# Designing a minibinder against SRP19

How can a small helical protein grip a surface where greasy side chains lie among charges and backbone groups that water already satisfies? That is the problem posed by this site on the signal recognition particle 19 kDa protein (SRP19) from Thermoprotei.

Target sequence: MSSRGFKGKKIVIYPSYLDCTSSRTHGRKIPKSLCVQKPSISEILEVAKGLSLNPILEDKKFPKKWWEIKQRVIVDKRWGKIETLKRICIAINDMRKKGKKE

Starting binder, 73 residues: GEEYLRRMGERMHRMVEEFKREGYSDRALRRQARRMMRMVRQAPPRYRDRAREMRYRHVDFMRALQIQARANQ

Here is the predicted structure of the unmutated complex.
Amino acid sequence: MSSRGFKGKKIVIYPSYLDCTSSRTHGRKIPKSLCVQKPSISEILEVAKGLSLNPILEDKKFPKKWWEIKQRVIVDKRWGKIETLKRICIAINDMRKKGKKE
Amino acid sequence: GEEYLRRMGERMHRMVEEFKREGYSDRALRRQARRMMRMVRQAPPRYRDRAREMRYRHVDFMRALQIQARANQ
């Protein structure tokens, strides 16, 4: 079956969704065994590009805490939300391993 | 207690805007990151950890903007 059911749909990704230092209550969306430590928004953007998810960077600010940066990345939905987050975490880990050799 | 961090955030936001006006360049990113580090080092001890986190997030945001700007070329 093609991805016809996902056509035009997007997934919003905050770094906390993928962060093994976050509790489920504070935003983590996947098990700690599958997440990464303190993923950054630039890492998420970079790997989402590599996965051909057409990422868009957004700076979402709240009125009472406007000085805090709370960015998110909007990606095309090609898989279910959880699968998408897992693939992004794997890609971040791969990118970090390559960076450590430098 | 939050007034100090609010003012610091305002200044770092302006530095991100300067980075944008300087064309998202590597040189501009390093310049603004150094200015932010000086702010962190000048912060009172009770705010220093949060100031360091604030700088990390603003530097990361500048890097993300750079990635996005280059992809649109």

All structures and effects on binding described here come from computation, with none measured in a laboratory. Each mutant is made from the current lead, the best design so far, and compared with it.

## His58 to Tyr and Ala71 to Trp

Problem: On binder helix 3, His58 rests against target Ile69 and Ala71 grazes target Lys49. Would you expect Tyr58 and Trp71 to help engagement?

Solution: Yes, they should help, and both enter the current lead. Tyr58 only brushes target Trp67, while Trp71 lies across target Leu45, Lys49 and Pro55. Covering that nonpolar surface may explain the gain, though neither edit is tested alone.

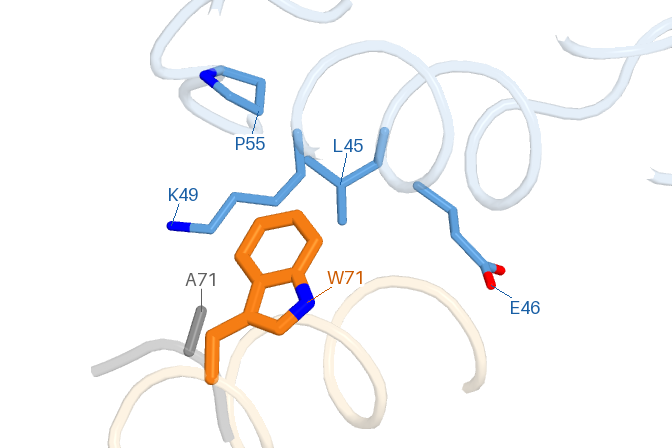
Ala71 to Trp, with the old side chain gray, the new one orange, and target Leu45, Glu46, Lys49 and Pro55 blue. Each close-up shows one of several predicted models, with close polar atoms joined by dashes; the text counts only contacts that most of the models share.

## Ala64 to Leu

Problem: Binder Ala64, on helix 3, sits against target Ser42 and Leu57. Is the Leu mutant predicted to bind more strongly?

Solution: No, it appears to bind far more weakly, and no reliable binding arrangement emerges. Leucine is probably too large for the space beneath the helix.

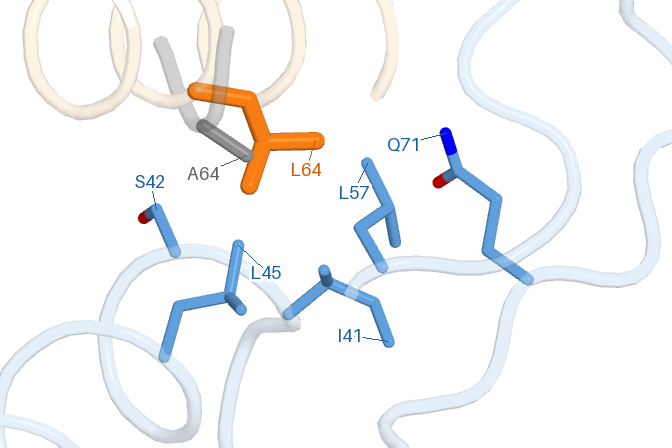
Ala64 to Leu beside target Ile41, Ser42, Leu45, Leu57 and Gln71.

## Met54 to Arg

Problem: Binder Met54, on helix 3, lightly touches target Trp67. What is your best estimate: does Arg strengthen, weaken or preserve binding?

Solution: It weakens it greatly, by this estimate, leaving the binder's placement uncertain. So light a contact hardly explains this, although a charge may be poorly tolerated in the methionine's surroundings.

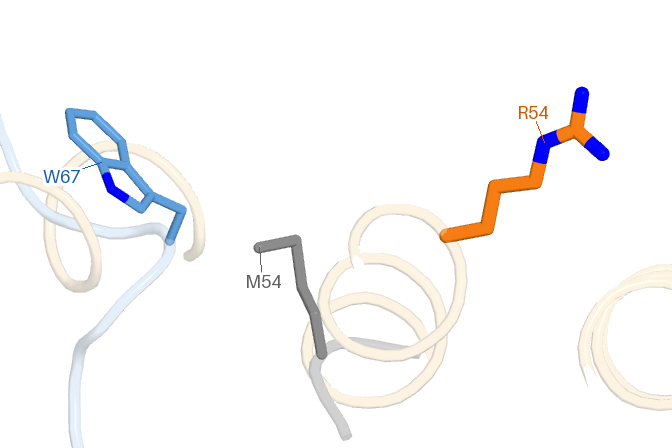
Met54 to Arg, overlaid on the earlier design's pose, near target Trp67.

## Ile67 to Met

Problem: Binder Ile67, on helix 3, contacts target Ser42 and Leu45. Evaluate Met here: better binder, worse binder, or equivalent?

Solution: A better binder, as predicted, so Met67 joins the current lead. It keeps those contacts and reaches target Glu46, as binder Trp71 now does too, while binder Asp60 stops pressing on target Ile41. A flexible, unbranched chain may follow the target helix more easily.

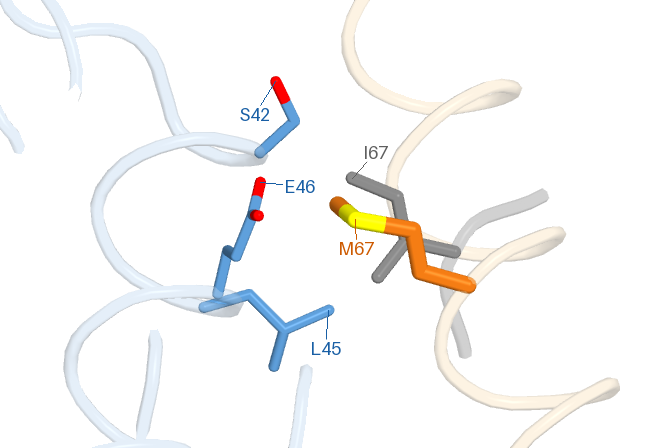
Ile67 to Met with target Ser42, Leu45 and Glu46.

## Arg6 to Glu

Problem: Binder Arg6, on helix 1, skims target Trp66 and Trp67. Would you expect Glu to help engagement?

Solution: No, predicted engagement seems unaffected, and the current lead stays. Glu6 makes no lasting target contact, which suggests that the arginine contributes little.

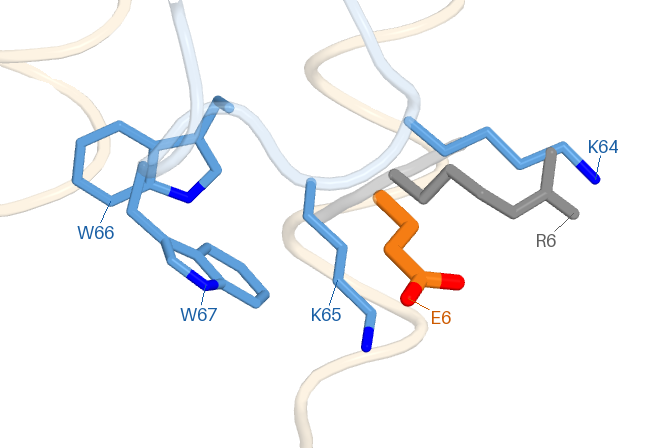
Arg6 to Glu near target Lys64, Lys65, Trp66 and Trp67.

## Arg57 to Lys and Met67 to Arg

Problem: On binder helix 3, Arg57 leans on target Ile69, and Met67 covers target Ser42, Leu45 and Glu46. Is the mutant with Lys57 and Arg67 predicted to bind more strongly?

Solution: No, it appears to bind more weakly. Lys57 only grazes target Ile69 and Gln71. Arg67 forms a salt bridge with target Glu46, which binder Trp71 leaves. Despite new contacts with target Glu58 and Asp59 elsewhere, an exposed ion pair may not repay the lost packing. Either edit could be responsible.

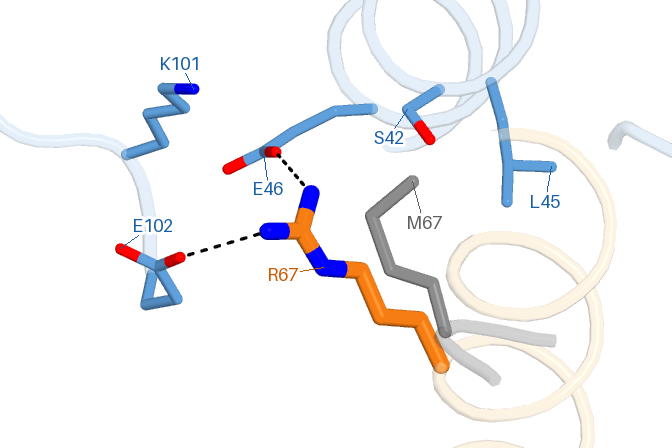
Met67 to Arg with target Ser42, Leu45 and Glu46.

## Arg6 to Glu and Ala64 to Val

Problem: Binder Arg6 brushes target Trp66 and Trp67, while binder Ala64 meets target Ser42 and Leu57. Would you estimate that Glu6 and Val64 strengthen, weaken or preserve binding?

Solution: They preserve it, by this estimate, and neither is adopted. The binder shifts: Val64 meets target Ser42 and Leu45, and binder Glu6 and Glu2 pair with target Lys64 and Lys65, respectively. Binder Phe61 leaves target Leu57 and Asp59, so gains and losses may cancel.

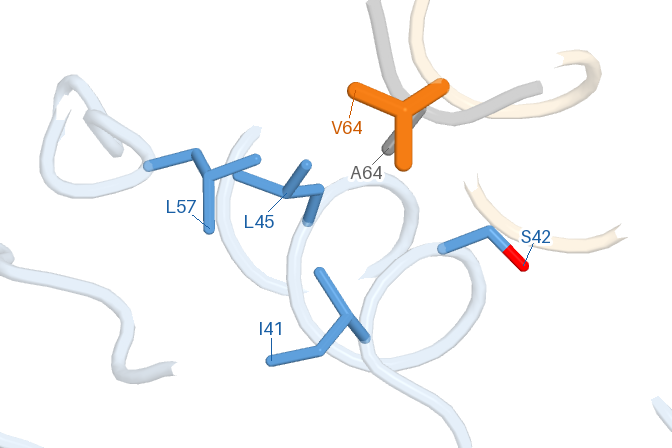
Ala64 to Val with target Ile41, Ser42, Leu45 and Leu57.

## Glu10 to Arg and Ala64 to Glu

Problem: Binder Glu10, on helix 1, just reaches target Trp66, and binder Ala64 nestles against target Ser42 and Leu57. Evaluate Arg10 with Glu64: better, worse, or equivalent?

Solution: A much worse binder, by prediction, with no dependable placement. Burying a larger, charged residue at position 64 is a plausible cause, but Arg10 may share the blame.

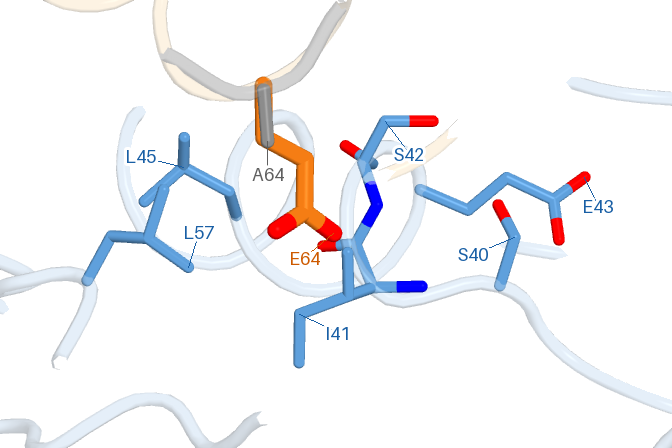
Ala64 to Glu, overlaid on the earlier design's pose, near target Ile41, Ser42, Leu45 and Leu57.

## Gln68 to Tyr

Problem: Binder Gln68, on helix 3, hydrogen bonds to the backbone of target Leu57. Would you expect Tyr to help engagement?

Solution: No, engagement seems unaffected in the prediction, so Gln68 stays. The ring settles against target Leu45, Ile56 and Leu57, apparently trading the hydrogen bond for packing of similar worth.

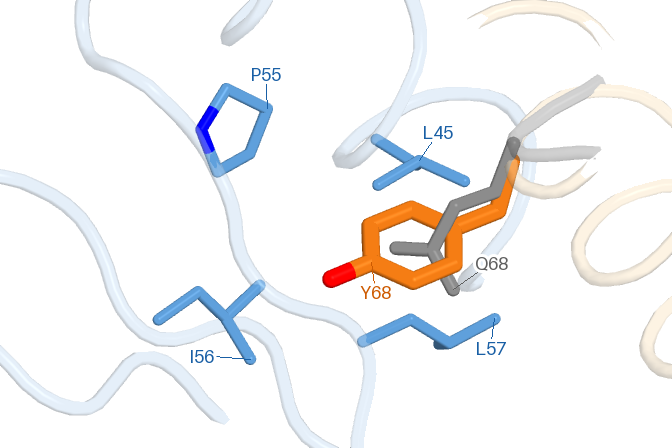
Gln68 to Tyr with target Leu45, Pro55, Ile56 and Leu57.

## Glu2 to Phe and His13 to Asp

Problem: On binder helix 1, Glu2 hydrogen bonds to target Trp67 and His13 rests on target Lys61. Is the mutant with Phe2 and Asp13 predicted to bind more strongly?

Solution: No, it appears to bind more weakly. Phe2 merely skims target Trp66, and Asp13 scarcely reaches target Lys61 despite their opposite charges. Losing either original contact could account for the decline.

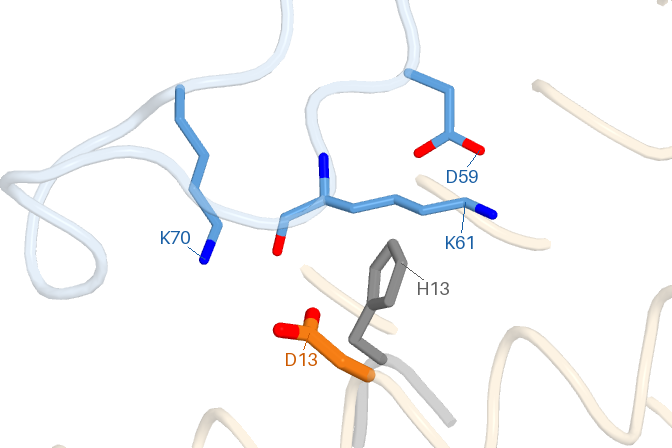
His13 to Asp near target Asp59, Lys61 and Lys70.

## Leu5 to Phe and Arg6 to Glu

Problem: On binder helix 1, Leu5 grazes target Trp67, and Arg6 grazes target Trp66 and Trp67. By your estimate, do Phe5 and Glu6 strengthen, weaken or preserve binding?

Solution: They strengthen it, by this estimate, and both enter the current lead. Each now lies against target Trp67. Since Glu6 alone changes little, aromatic packing by Phe5 is the likelier source, though it may depend on Glu6.

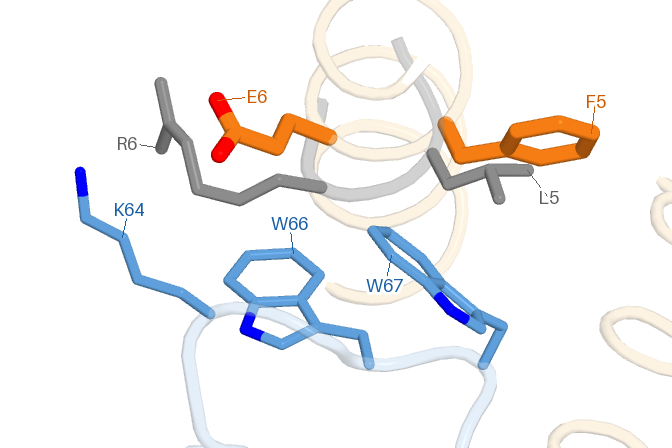
Leu5 to Phe and Arg6 to Glu with target Lys64, Trp66 and Trp67.

## Phe61 to Tyr

Problem: Binder Phe61, on helix 3, fits against target Leu57, Asp59 and Gln71. Evaluate Tyr here: better, worse, or equivalent?

Solution: A worse binder, as modelled. Tyr61 keeps these neighbours and adds target Ile69, so the contacts offer no clear explanation. Its hydroxyl may be costly to remove from water or awkward to accommodate.

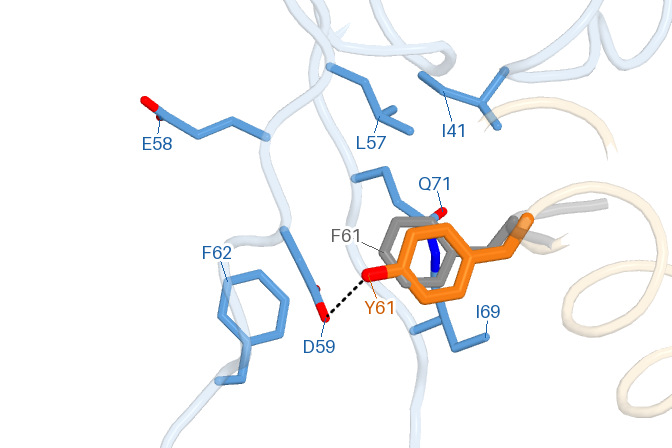
Phe61 to Tyr with target Leu57, Asp59, Ile69 and Gln71.

## Gln32 to Ile and Ala64 to Val

Problem: Binder Gln32, on helix 2, has no persistent target contact, while binder Ala64 now rests on target Ser42. Would you expect Ile32 and Val64 to help engagement?

Solution: No, they should hinder it. Ile32 also makes no lasting contact, while Val64 meets target Ile41, Ser42 and Leu45. Binder Glu6 moves from target Trp67 to Lys65 and binder Tyr56 reaches target Ser40, but binder Glu10 loses target Trp66 and binder Phe61 loses target Leu57. Valine's bulk may disturb the fit, though Ile32 could also matter.

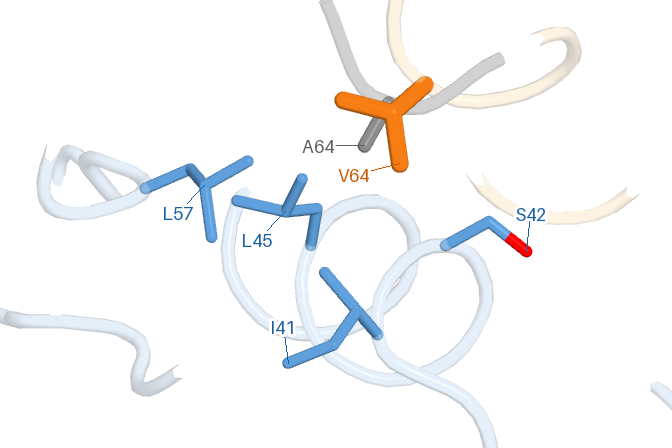
Ala64 to Val beside target Ile41, Ser42, Leu45 and Leu57.

## Asp60 to Glu

Problem: Binder Asp60, on helix 3, hydrogen bonds to target Ser40 and Ser42 and to the backbone of target Ile41 and Ser42. Is the Glu mutant predicted to bind more strongly?

Solution: No, it appears to bind far more weakly. Glu60 keeps the serine bonds but loses those to the backbone. Aspartate seems just long enough to cap the free NH groups where the target helix begins, and an extra methylene probably overshoots.

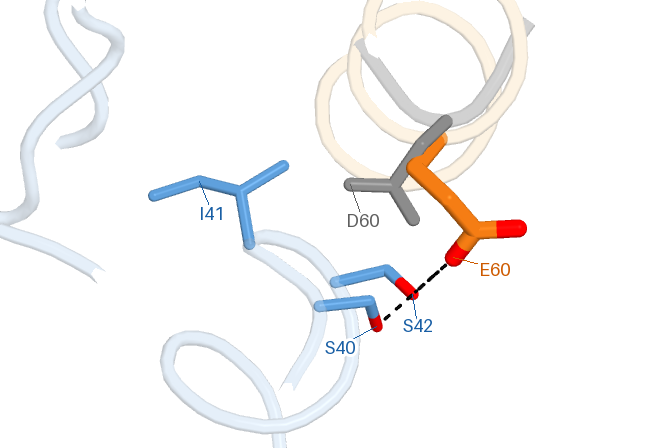
Asp60 to Glu with target Ser40, Ile41 and Ser42.

## Phe61 to Tyr and Ala64 to Val

Problem: Binder Phe61 contacts target Leu57, Asp59 and Gln71, and binder Ala64 contacts target Ser42. Would you estimate that Tyr61 and Val64 strengthen, weaken or preserve binding?

Solution: They weaken it greatly, by this estimate, more than Tyr61 alone. Val64 meets target Ile41, Ser42 and Leu45, while Tyr61 rests only on target Ile69. Binder Leu65 and Gln68 lose their hold on target Leu57, and binder Trp71 leaves target Pro55. Enlarging both positions may pry helix 3 away from that stretch.

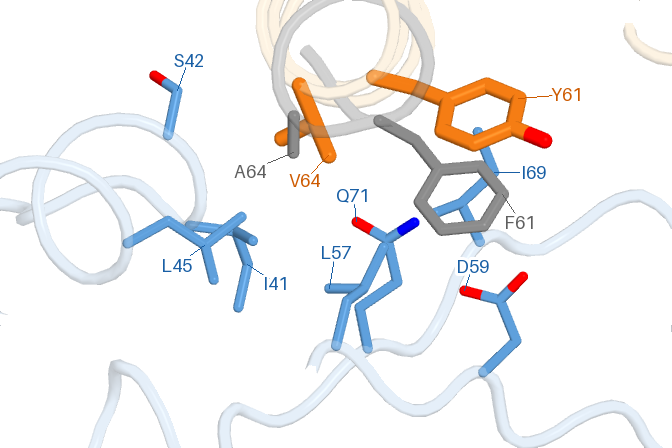
Phe61 to Tyr and Ala64 to Val with target Ile41, Ser42, Leu45, Leu57 and Ile69.

## Arg11 to Lys and Phe61 to Tyr

Problem: Binder Arg11, on helix 1, has no regular target partner, while binder Phe61 lies against target Leu57, Asp59 and Gln71. Evaluate Lys11 with Tyr61: better, worse, or equivalent?

Solution: A worse binder, by prediction. Lys11 finds no partner either. Tyr61 keeps the ring's contacts, adds target Ile69 and hydrogen bonds to target Asp59. The outcome resembles Tyr61 alone, suggesting that this bond does not repay the hydroxyl's cost.

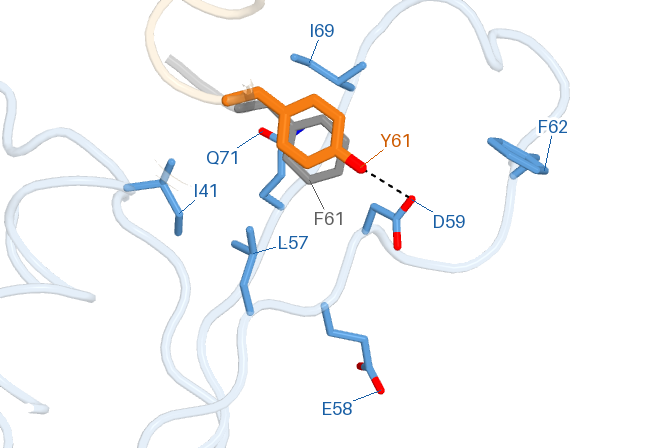
Phe61 to Tyr among target Leu57, Asp59, Ile69 and Gln71.

## Met15 to Leu

Problem: Binder Met15, on helix 1, makes no sustained target contact. Would you expect Leu to help engagement?

Solution: No, modelled engagement seems unaffected, and Met15 stays. Leu15 is also out of contact, and swapping similar nonpolar residues probably leaves the binding face undisturbed.

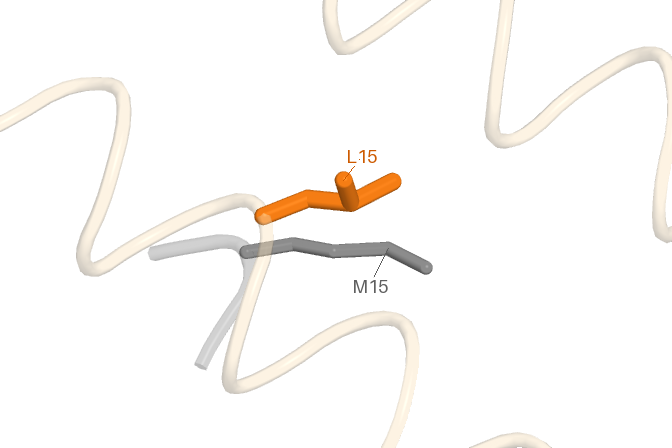
Met15 to Leu, with no target residue close enough to be drawn.

## Lys20 to Met and Asp26 to Glu

Problem: Binder Lys20, on helix 1, forms a salt bridge with target Asp59, while binder Asp26, on helix 2, has no stable target contact. Is the mutant with Met20 and Glu26 predicted to bind more strongly?

Solution: No, it appears to bind far more weakly. Neither new residue holds on to the target. The lost salt bridge is the likeliest cause, although Glu26 might affect the binder's own fold.

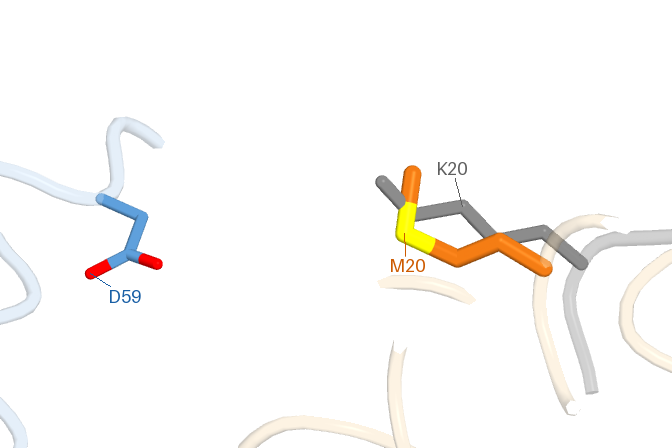
Lys20 to Met near target Asp59.

## The overall best design

The best design carries Leu5 to Phe, Arg6 to Glu, His58 to Tyr, Ile67 to Met and Ala71 to Trp. It is predicted to bind far better than the starting design, with a confidently modelled interface.

Final sequence: GEEYFERMGERMHRMVEEFKREGYSDRALRRQARRMMRMVRQAPPRYRDRAREMRYRYVDFMRALQMQARWNQ

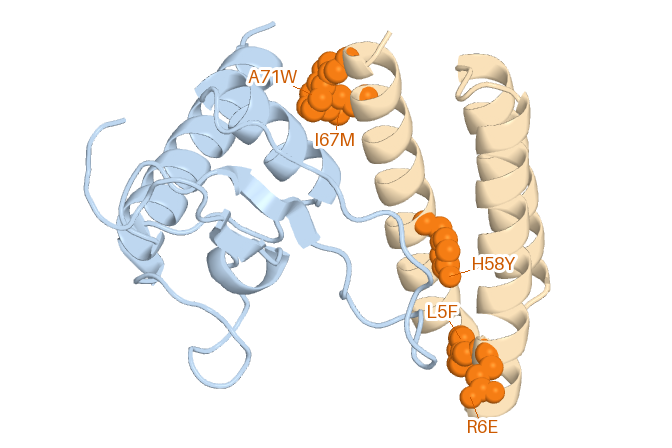
The final complex, with the target pale blue, the binder pale orange, and side chains that differ from the start as orange spheres.

## What this target wants from a binder

The predictions favor a closely fitted helix 3. Binder position 60 calls for a short Asp to bond with target Ser40, Ile41 and Ser42, position 61 for Phe against target Leu57, and position 64 for a small Ala. Binder Leu65 and Gln68 also hold target Leu57, with Tyr a comparable option at 68. Larger nonpolar residues suit the far end, where binder Met67 and Trp71 together cover target Leu45, Glu46, Lys49 and Pro55.

They also favor surrounding target Trp67 with binder Phe5, Glu6 and Met54, and keeping binder Lys20 opposite target Asp59, where binder Glu17 brings a like charge close.

The models argue against Glu at binder position 60, Tyr at 61, Arg at 54 and added bulk at 64, where even Val at best breaks even. On this surface, a new salt bridge or hydrogen bond seems no substitute for a good fit.